A methionine on one helix of a Bacteroidota protein-tyrosine-phosphatase sits in the middle of this binding site, with hydrophobic neighbours close by and acidic residues around them. Facing it is a 94-residue helical minibinder.

Target: MNVLFVCQGNTCRSPLAEGILKKLYHRSGISGLVDSAGFSPENEGASPNPLAVAVAMEHGIRIEDKRARTFQQEDFTRFDIIYVMDQPVMDQVVAMARSNVAMEKVDFLMNLCNPEQNTAVPDPYNAGAIAYNSVYSLIEKACIQLENKLKHHA

Starting binder: GAKERALARARRLVREAHRQLEELRRTDDPDLRARHRWRAFSAYRRALKALRRVHRARPDPQLERIIALIRRNLADPRFVEDGDRFLREFLRLA

Predicted structure:
Amino acid sequence: MNVLFVCQGNTCRSPLAEGILKKLYHRSGISGLVDSAGFSPENEGASPNPLAVAVAMEHGIRIEDKRARTFQQEDFTRFDIIYVMDQPVMDQVVAMARSNVAMEKVDFLMNLCNPEQNTAVPDPYNAGAIAYNSVYSLIEKACIQLENKLKHHA
Amino acid sequence: GAKERALARARRLVREAHRQLEELRRTDDPDLRARHRWRAFSAYRRALKALRRVHRARPDPQLERIIALIRRNLADPRFVEDGDRFLREFLRLA
């Protein structure tokens, strides 16, 4: 199962999700590509936010080598599922979807925890370390739900 | 029972999808159009999932016909253009 996480900047929420799911794939023996992308061309090549790196490290997850990249049309082919962090990102991803197959791959990350509610993962960018801890916990909860679903297919 | 609850849920979801397609027709902003398109598609898929769960547990000719109708709609790349016709066909079967 190939999974892509998408947030606006690709420096906070989606690198955390990528790192968390990679760890869960490893522990559960699940194979597949896990990656993240964004919609901020000004961030291309940027390292993750230092607070995101710090909170990941507290949980034994290393994301400091991740580099931000822009979501691309070929991502619809490369990935089986595309999880978006919030409504503005959903709008941008779906606007690029040129088929019902591509559109079928897209969902809100938090719908893994709260089906059909389309709730956002809050953007912690200007909110400090406590916000990053909260965001980490929300993302981890969703990724554990995904891990559980994927184990049923094994 | 479970069939009646699944049909009631499917009716609500199909009406929600139809409402999203009506909003799509009134909107020129590409991001808002994409939002309405995804919400309509998602609602149809949720209706399909609810009906399939019940049909798998207890096969039913009415559910089979409704499931086939929704699947055909989701496979059509132009499903956003047929919202009124689909709603009429769905309500005839449901």

That methionine is the target's M103, and the binder's R37, W38, F41 and F79 all rest against it. The starting design is our first lead, and each variant is built from and compared with the current lead. Every structure and verdict here is a computer model's reading of the interface, with nothing measured in a lab.

## R35N and F41D

Do R35N and F41D push affinity up or down?

Prediction: Far down. In the lead's second helix, R35 forms a salt bridge with target D91, while F41 covers target N100, M103 and E104. The variant has no reliable placement. Putting an acid beside E104 may hurt, but the two effects can't be separated.

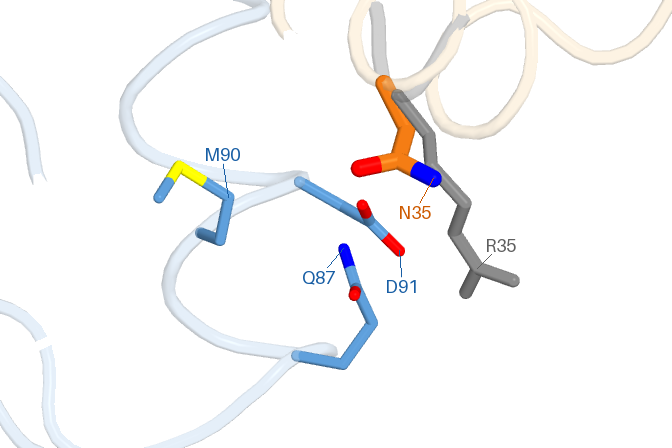
R35N, overlaid on the lead's pose near target Q87, M90 and D91, with the old side chain gray, the new one orange and target residues blue. Only one of the repeated predictions is pictured each time, with dashes for its possible hydrogen bonds; the text counts only contacts that most of the models share.

## G1S

Real talk: is G1S bad news for binding?

Prediction: No, it's neutral. The binder's first residue makes no lasting contact with the target as either glycine or serine. The lead stays.

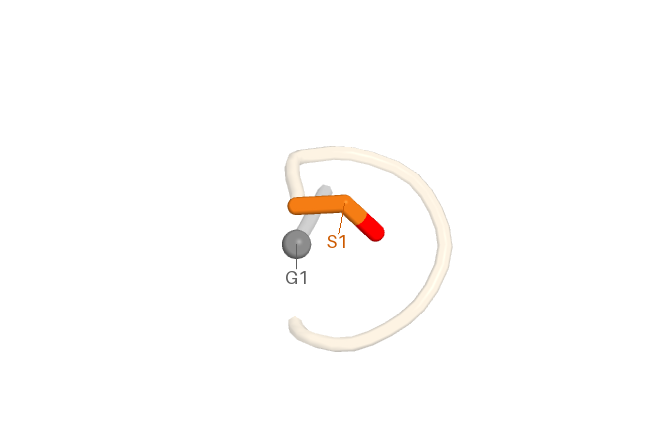
G1S, with no target residue close enough to draw.

## R45M

Is R45M at least as good as the current lead?

Prediction: No, it falls far short. R45, on helix 2, lies against target E104 and forms a salt bridge with it. Methionine is also long, but uncharged, and the model finds no convincing complex. That suggests the charge pairing matters.

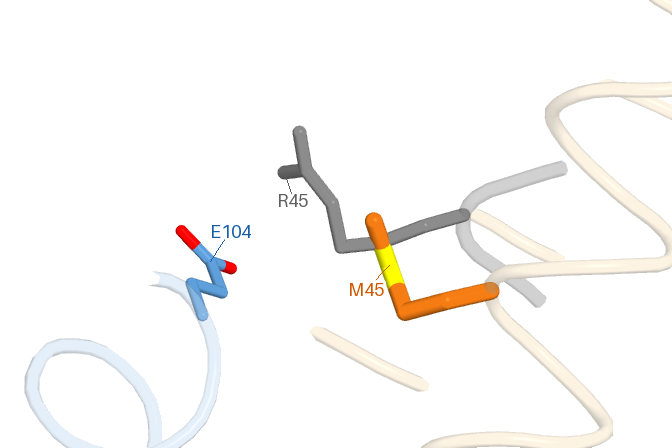
R45M beside target E104.

## R9Q and F79I

Do R9Q and F79I make a gain-of-binding variant?

Prediction: No, it loses binding. On helix 1, glutamine gives up R9's salt bridge to target E116. On helix 4, F79 nestles against target N100 and M103, whereas isoleucine only grazes N100. Other contacts slip too, including binder R39's hydrogen bond to target Q87. Either mutation could be responsible.

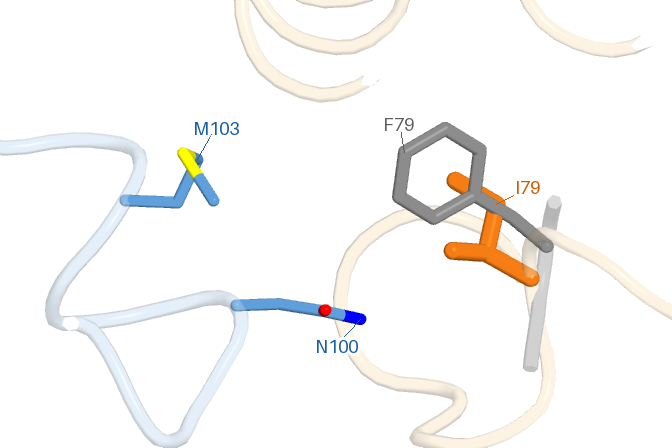
F79I beside target N100 and M103.

## W38F and R39L

Any binding penalty from W38F with R39L?

Prediction: Yes, a large one. From helix 2, W38 reaches target M90, V94, M103, D107, F108 and N118 and hydrogen-bonds to the V106 backbone, while R39 bonds to target Q87. Neither new side chain can donate a hydrogen bond, and both are smaller, which may explain why no clear binding mode emerges.

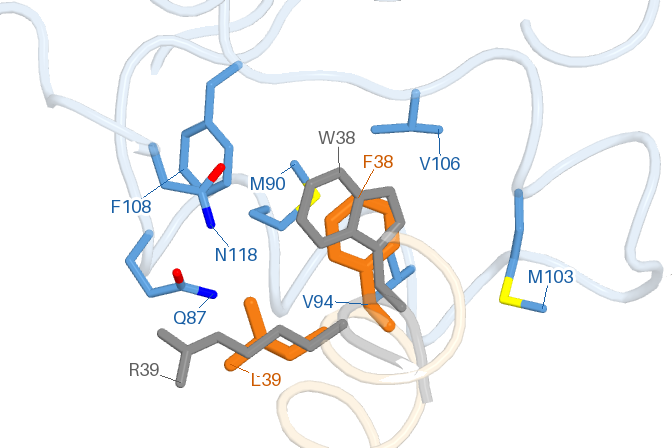
W38F and R39L among target residues including Q87, M90, V94, M103 and V106.

## R35Q and R45K

Which way do R35Q and R45K move affinity?

Prediction: Sharply down. The lead's arginines pair with target D91 and E104. Glutamine drops one charge, lysine keeps the other with less reach, and the placement becomes uncertain. We can't tell whether lysine alone would serve at 45.

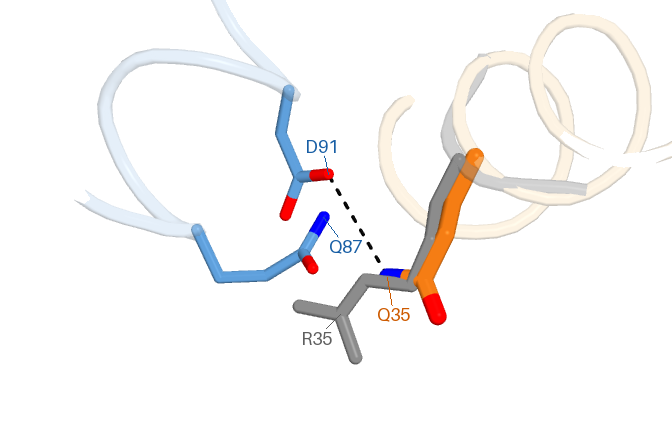
R35Q beside target Q87 and D91.

## R37N and R46K

Are R37N and R46K bad news for binding?

Prediction: Yes, binding suffers badly. On helix 2, R37 hydrogen-bonds to the target backbone at V94 and A97, and R46 forms a salt bridge with target E116. Shorter side chains might miss these partners, though there is no trustworthy structure to check.

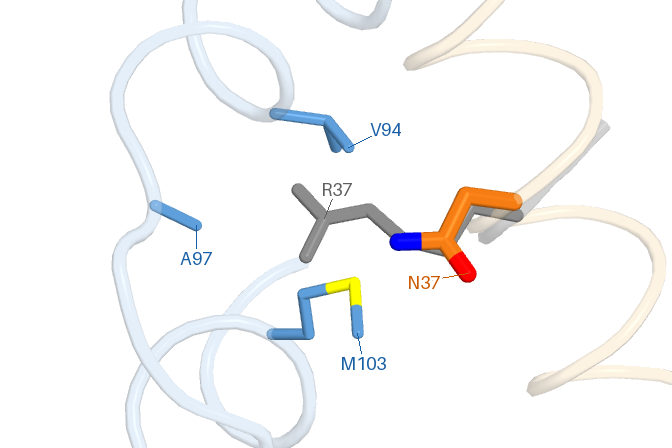
R37N near target V94, A97 and M103.

## A34V and R46P

Does A34V with R46P clear the bar set by the current lead?

Prediction: No, it misses widely. The binder's small A34 fits against target V94 and A95, where valine may be too bulky. Proline removes the charge facing target E116 and probably distorts helix 2. Either could explain why the variant fails to dock convincingly.

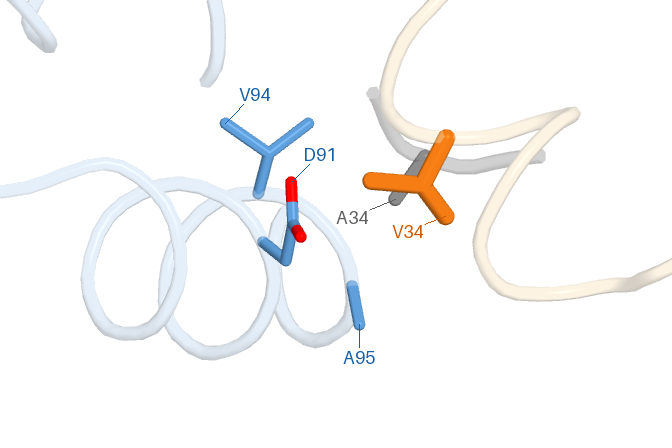
A34V near target D91, V94 and A95.

## D31E

Should D31E count as a gain-of-binding variant?

Prediction: Yes, it gains binding. On helix 2, aspartate just brushes target D91, and the longer glutamate brushes Q92 as well. Such faint contacts don't explain the gain. D31E is carried forward in the new lead.

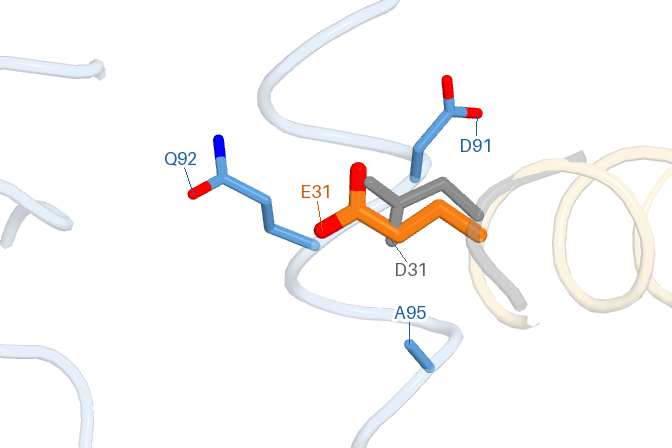
D31E near target D91, Q92 and A95.

## R37E

Does R37E carry a binding penalty?

Prediction: Yes, a heavy one. R37 leans on target M103 and donates hydrogen bonds to backbone oxygens at V94 and A97. Glutamate leaves the binder without a dependable position, plausibly because a negative charge sits poorly beside those oxygens.

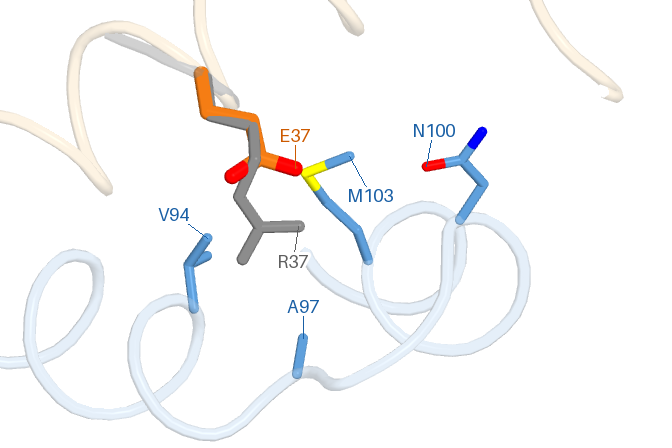
R37E, overlaid on the lead's pose near target V94, A97, N100 and M103.

## R35M and R37K

What's your guess for R35M with R37K: affinity up or down?

Prediction: Down, by a lot. Methionine cannot keep R35's salt bridge to target D91, and lysine offers the target backbone fewer hydrogen-bonding options than R37. No credible complex results, so keeping a positive charge at 37 is not enough in this pair.

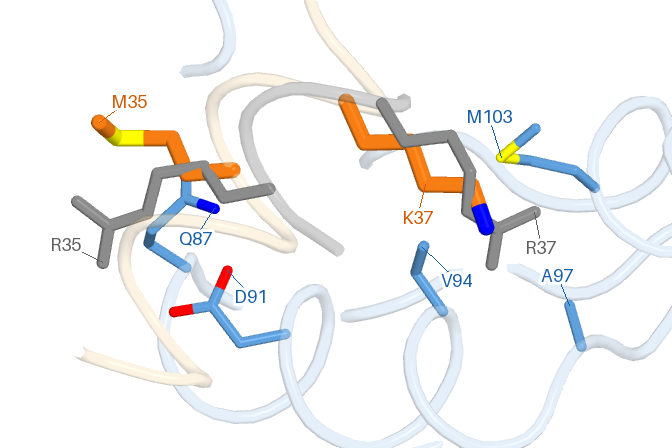
R35M and R37K near target Q87, D91, V94, A97 and M103.

## R35N and W38M

Honestly, do R35N and W38M spell trouble for binding?

Prediction: Yes, serious trouble. Asparagine removes the charge facing target D91, and methionine replaces the broad ring lying among target M90, V94, M103 and F108. The model can't place the binder with confidence, and both losses may contribute.

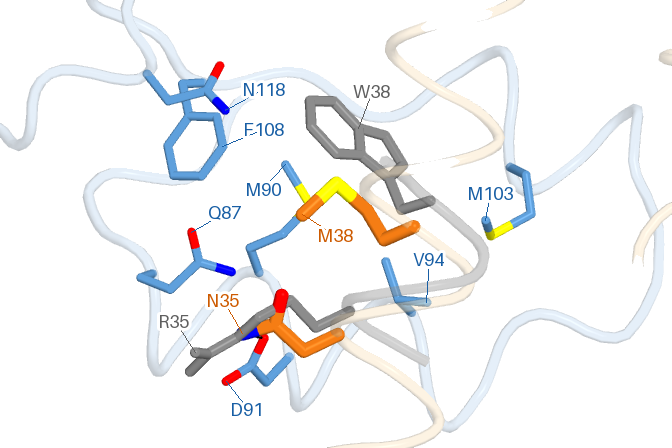
R35N and W38M among target residues including M90, D91, V94, M103 and F108.

## E31K and R37S

Does E31K with R37S measure up to the current lead?

Prediction: Yes, it roughly matches it. Serine loses R37's bonds to the target backbone and only skims M103. Lysine at 31 settles against target D91, which glutamate merely brushed, and may compensate. Arginine at 37 thus looks dispensable in this setting. The lead is unchanged.

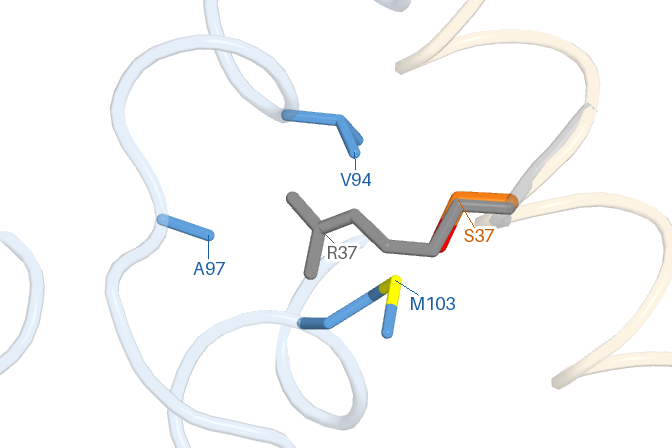
R37S near target V94, A97 and M103.

## A34K

Is A34K a gain-of-binding variant?

Prediction: No, it loses a great deal of binding. Alanine sits snugly against target V94 and A95, and with lysine no reliable fit appears. There is probably too little room for a long, charged side chain, consistent with the earlier variant containing A34V.

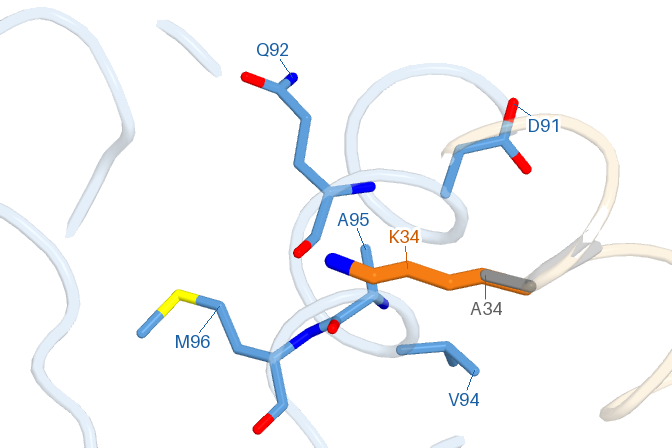
A34K, overlaid on the lead's pose near target D91, Q92, V94, A95 and M96.

## N73H and D76S

Any cost to binding from N73H with D76S?

Prediction: None; it's a bonus. Position 73, on helix 3, has no stable target contact before or after, and loop position 76 keeps its backbone hydrogen bond to target N100. Meanwhile binder R37 trades its bonds to the V94 and A97 backbone for one to N100. The benefit may be indirect, and neither mutation can claim it alone. Both join the lead.

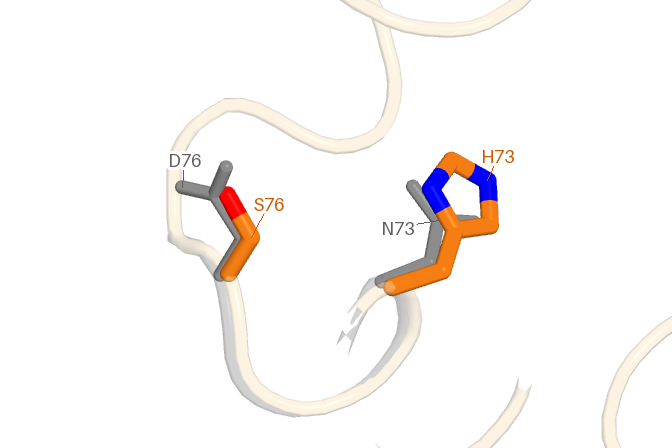
N73H and D76S, with no target residue close enough to draw.

## E31F and L74R

Would you expect E31F and L74R to raise or lower affinity?

Prediction: Raise it. The lead's E31 only grazes target D91, Q92 and A95, while phenylalanine lies against all three. On helix 3, R74 keeps the backbone hydrogen bond to target N100 and adds a salt bridge to E104. Binder R45 loses its packing against E104 but retains its salt bridge. Both mutations plausibly help, and both are kept.

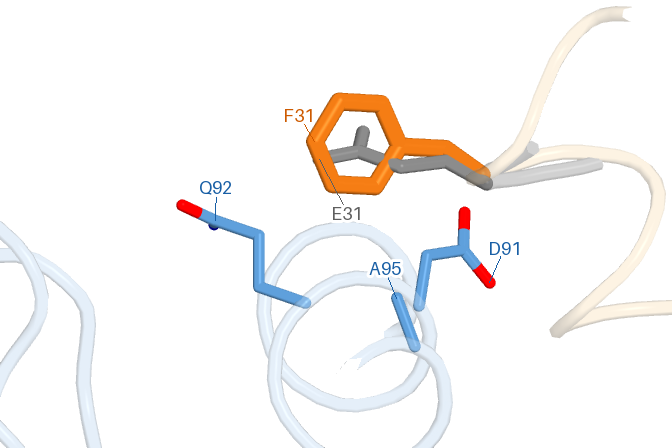
E31F beside target D91, Q92 and A95.

## The final design

The best design combines D31F (by way of glutamate), N73H, L74R and D76S. It is predicted to bind far better than the start, with a confidently modelled interface.

Final binder: GAKERALARARRLVREAHRQLEELRRTDDPFLRARHRWRAFSAYRRALKALRRVHRARPDPQLERIIALIRRHRASPRFVEDGDRFLREFLRLA

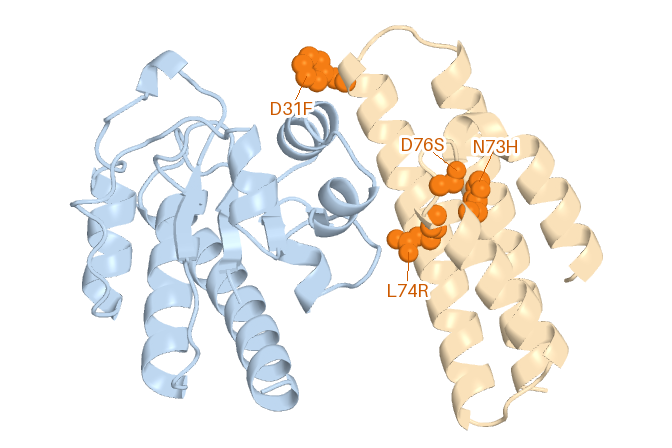
The final complex, with the target pale blue, the binder pale orange and side chains that differ from the start as orange spheres.

## What this target wants

The predictions favor an aromatic centre flanked by positive charges, mostly on binder helix 2. W38 covers the target's hydrophobic patch and bonds to the V106 backbone, while F41 and F79 meet target N100 and M103. Around them, binder R35 pairs with target D91, R45 and R74 with E104, and R46 with E116, and R39 hydrogen-bonds to Q87. Of these positions, only 45 is tested alone, so the case for the others rests on contacts and paired mutations.

The modelled interface also favors a small residue at binder position 34 and retains backbone hydrogen bonds from 74 and 76 to target N100. Position 31 is more forgiving, with phenylalanine giving the fullest packing, and 37 accepts serine, at least alongside K31.

The predictions argue against bulk at 34, an acid at 37 and losing the charge at 45. Less directly, they also warn against replacing R35, shrinking the central aromatics or putting proline in helix 2.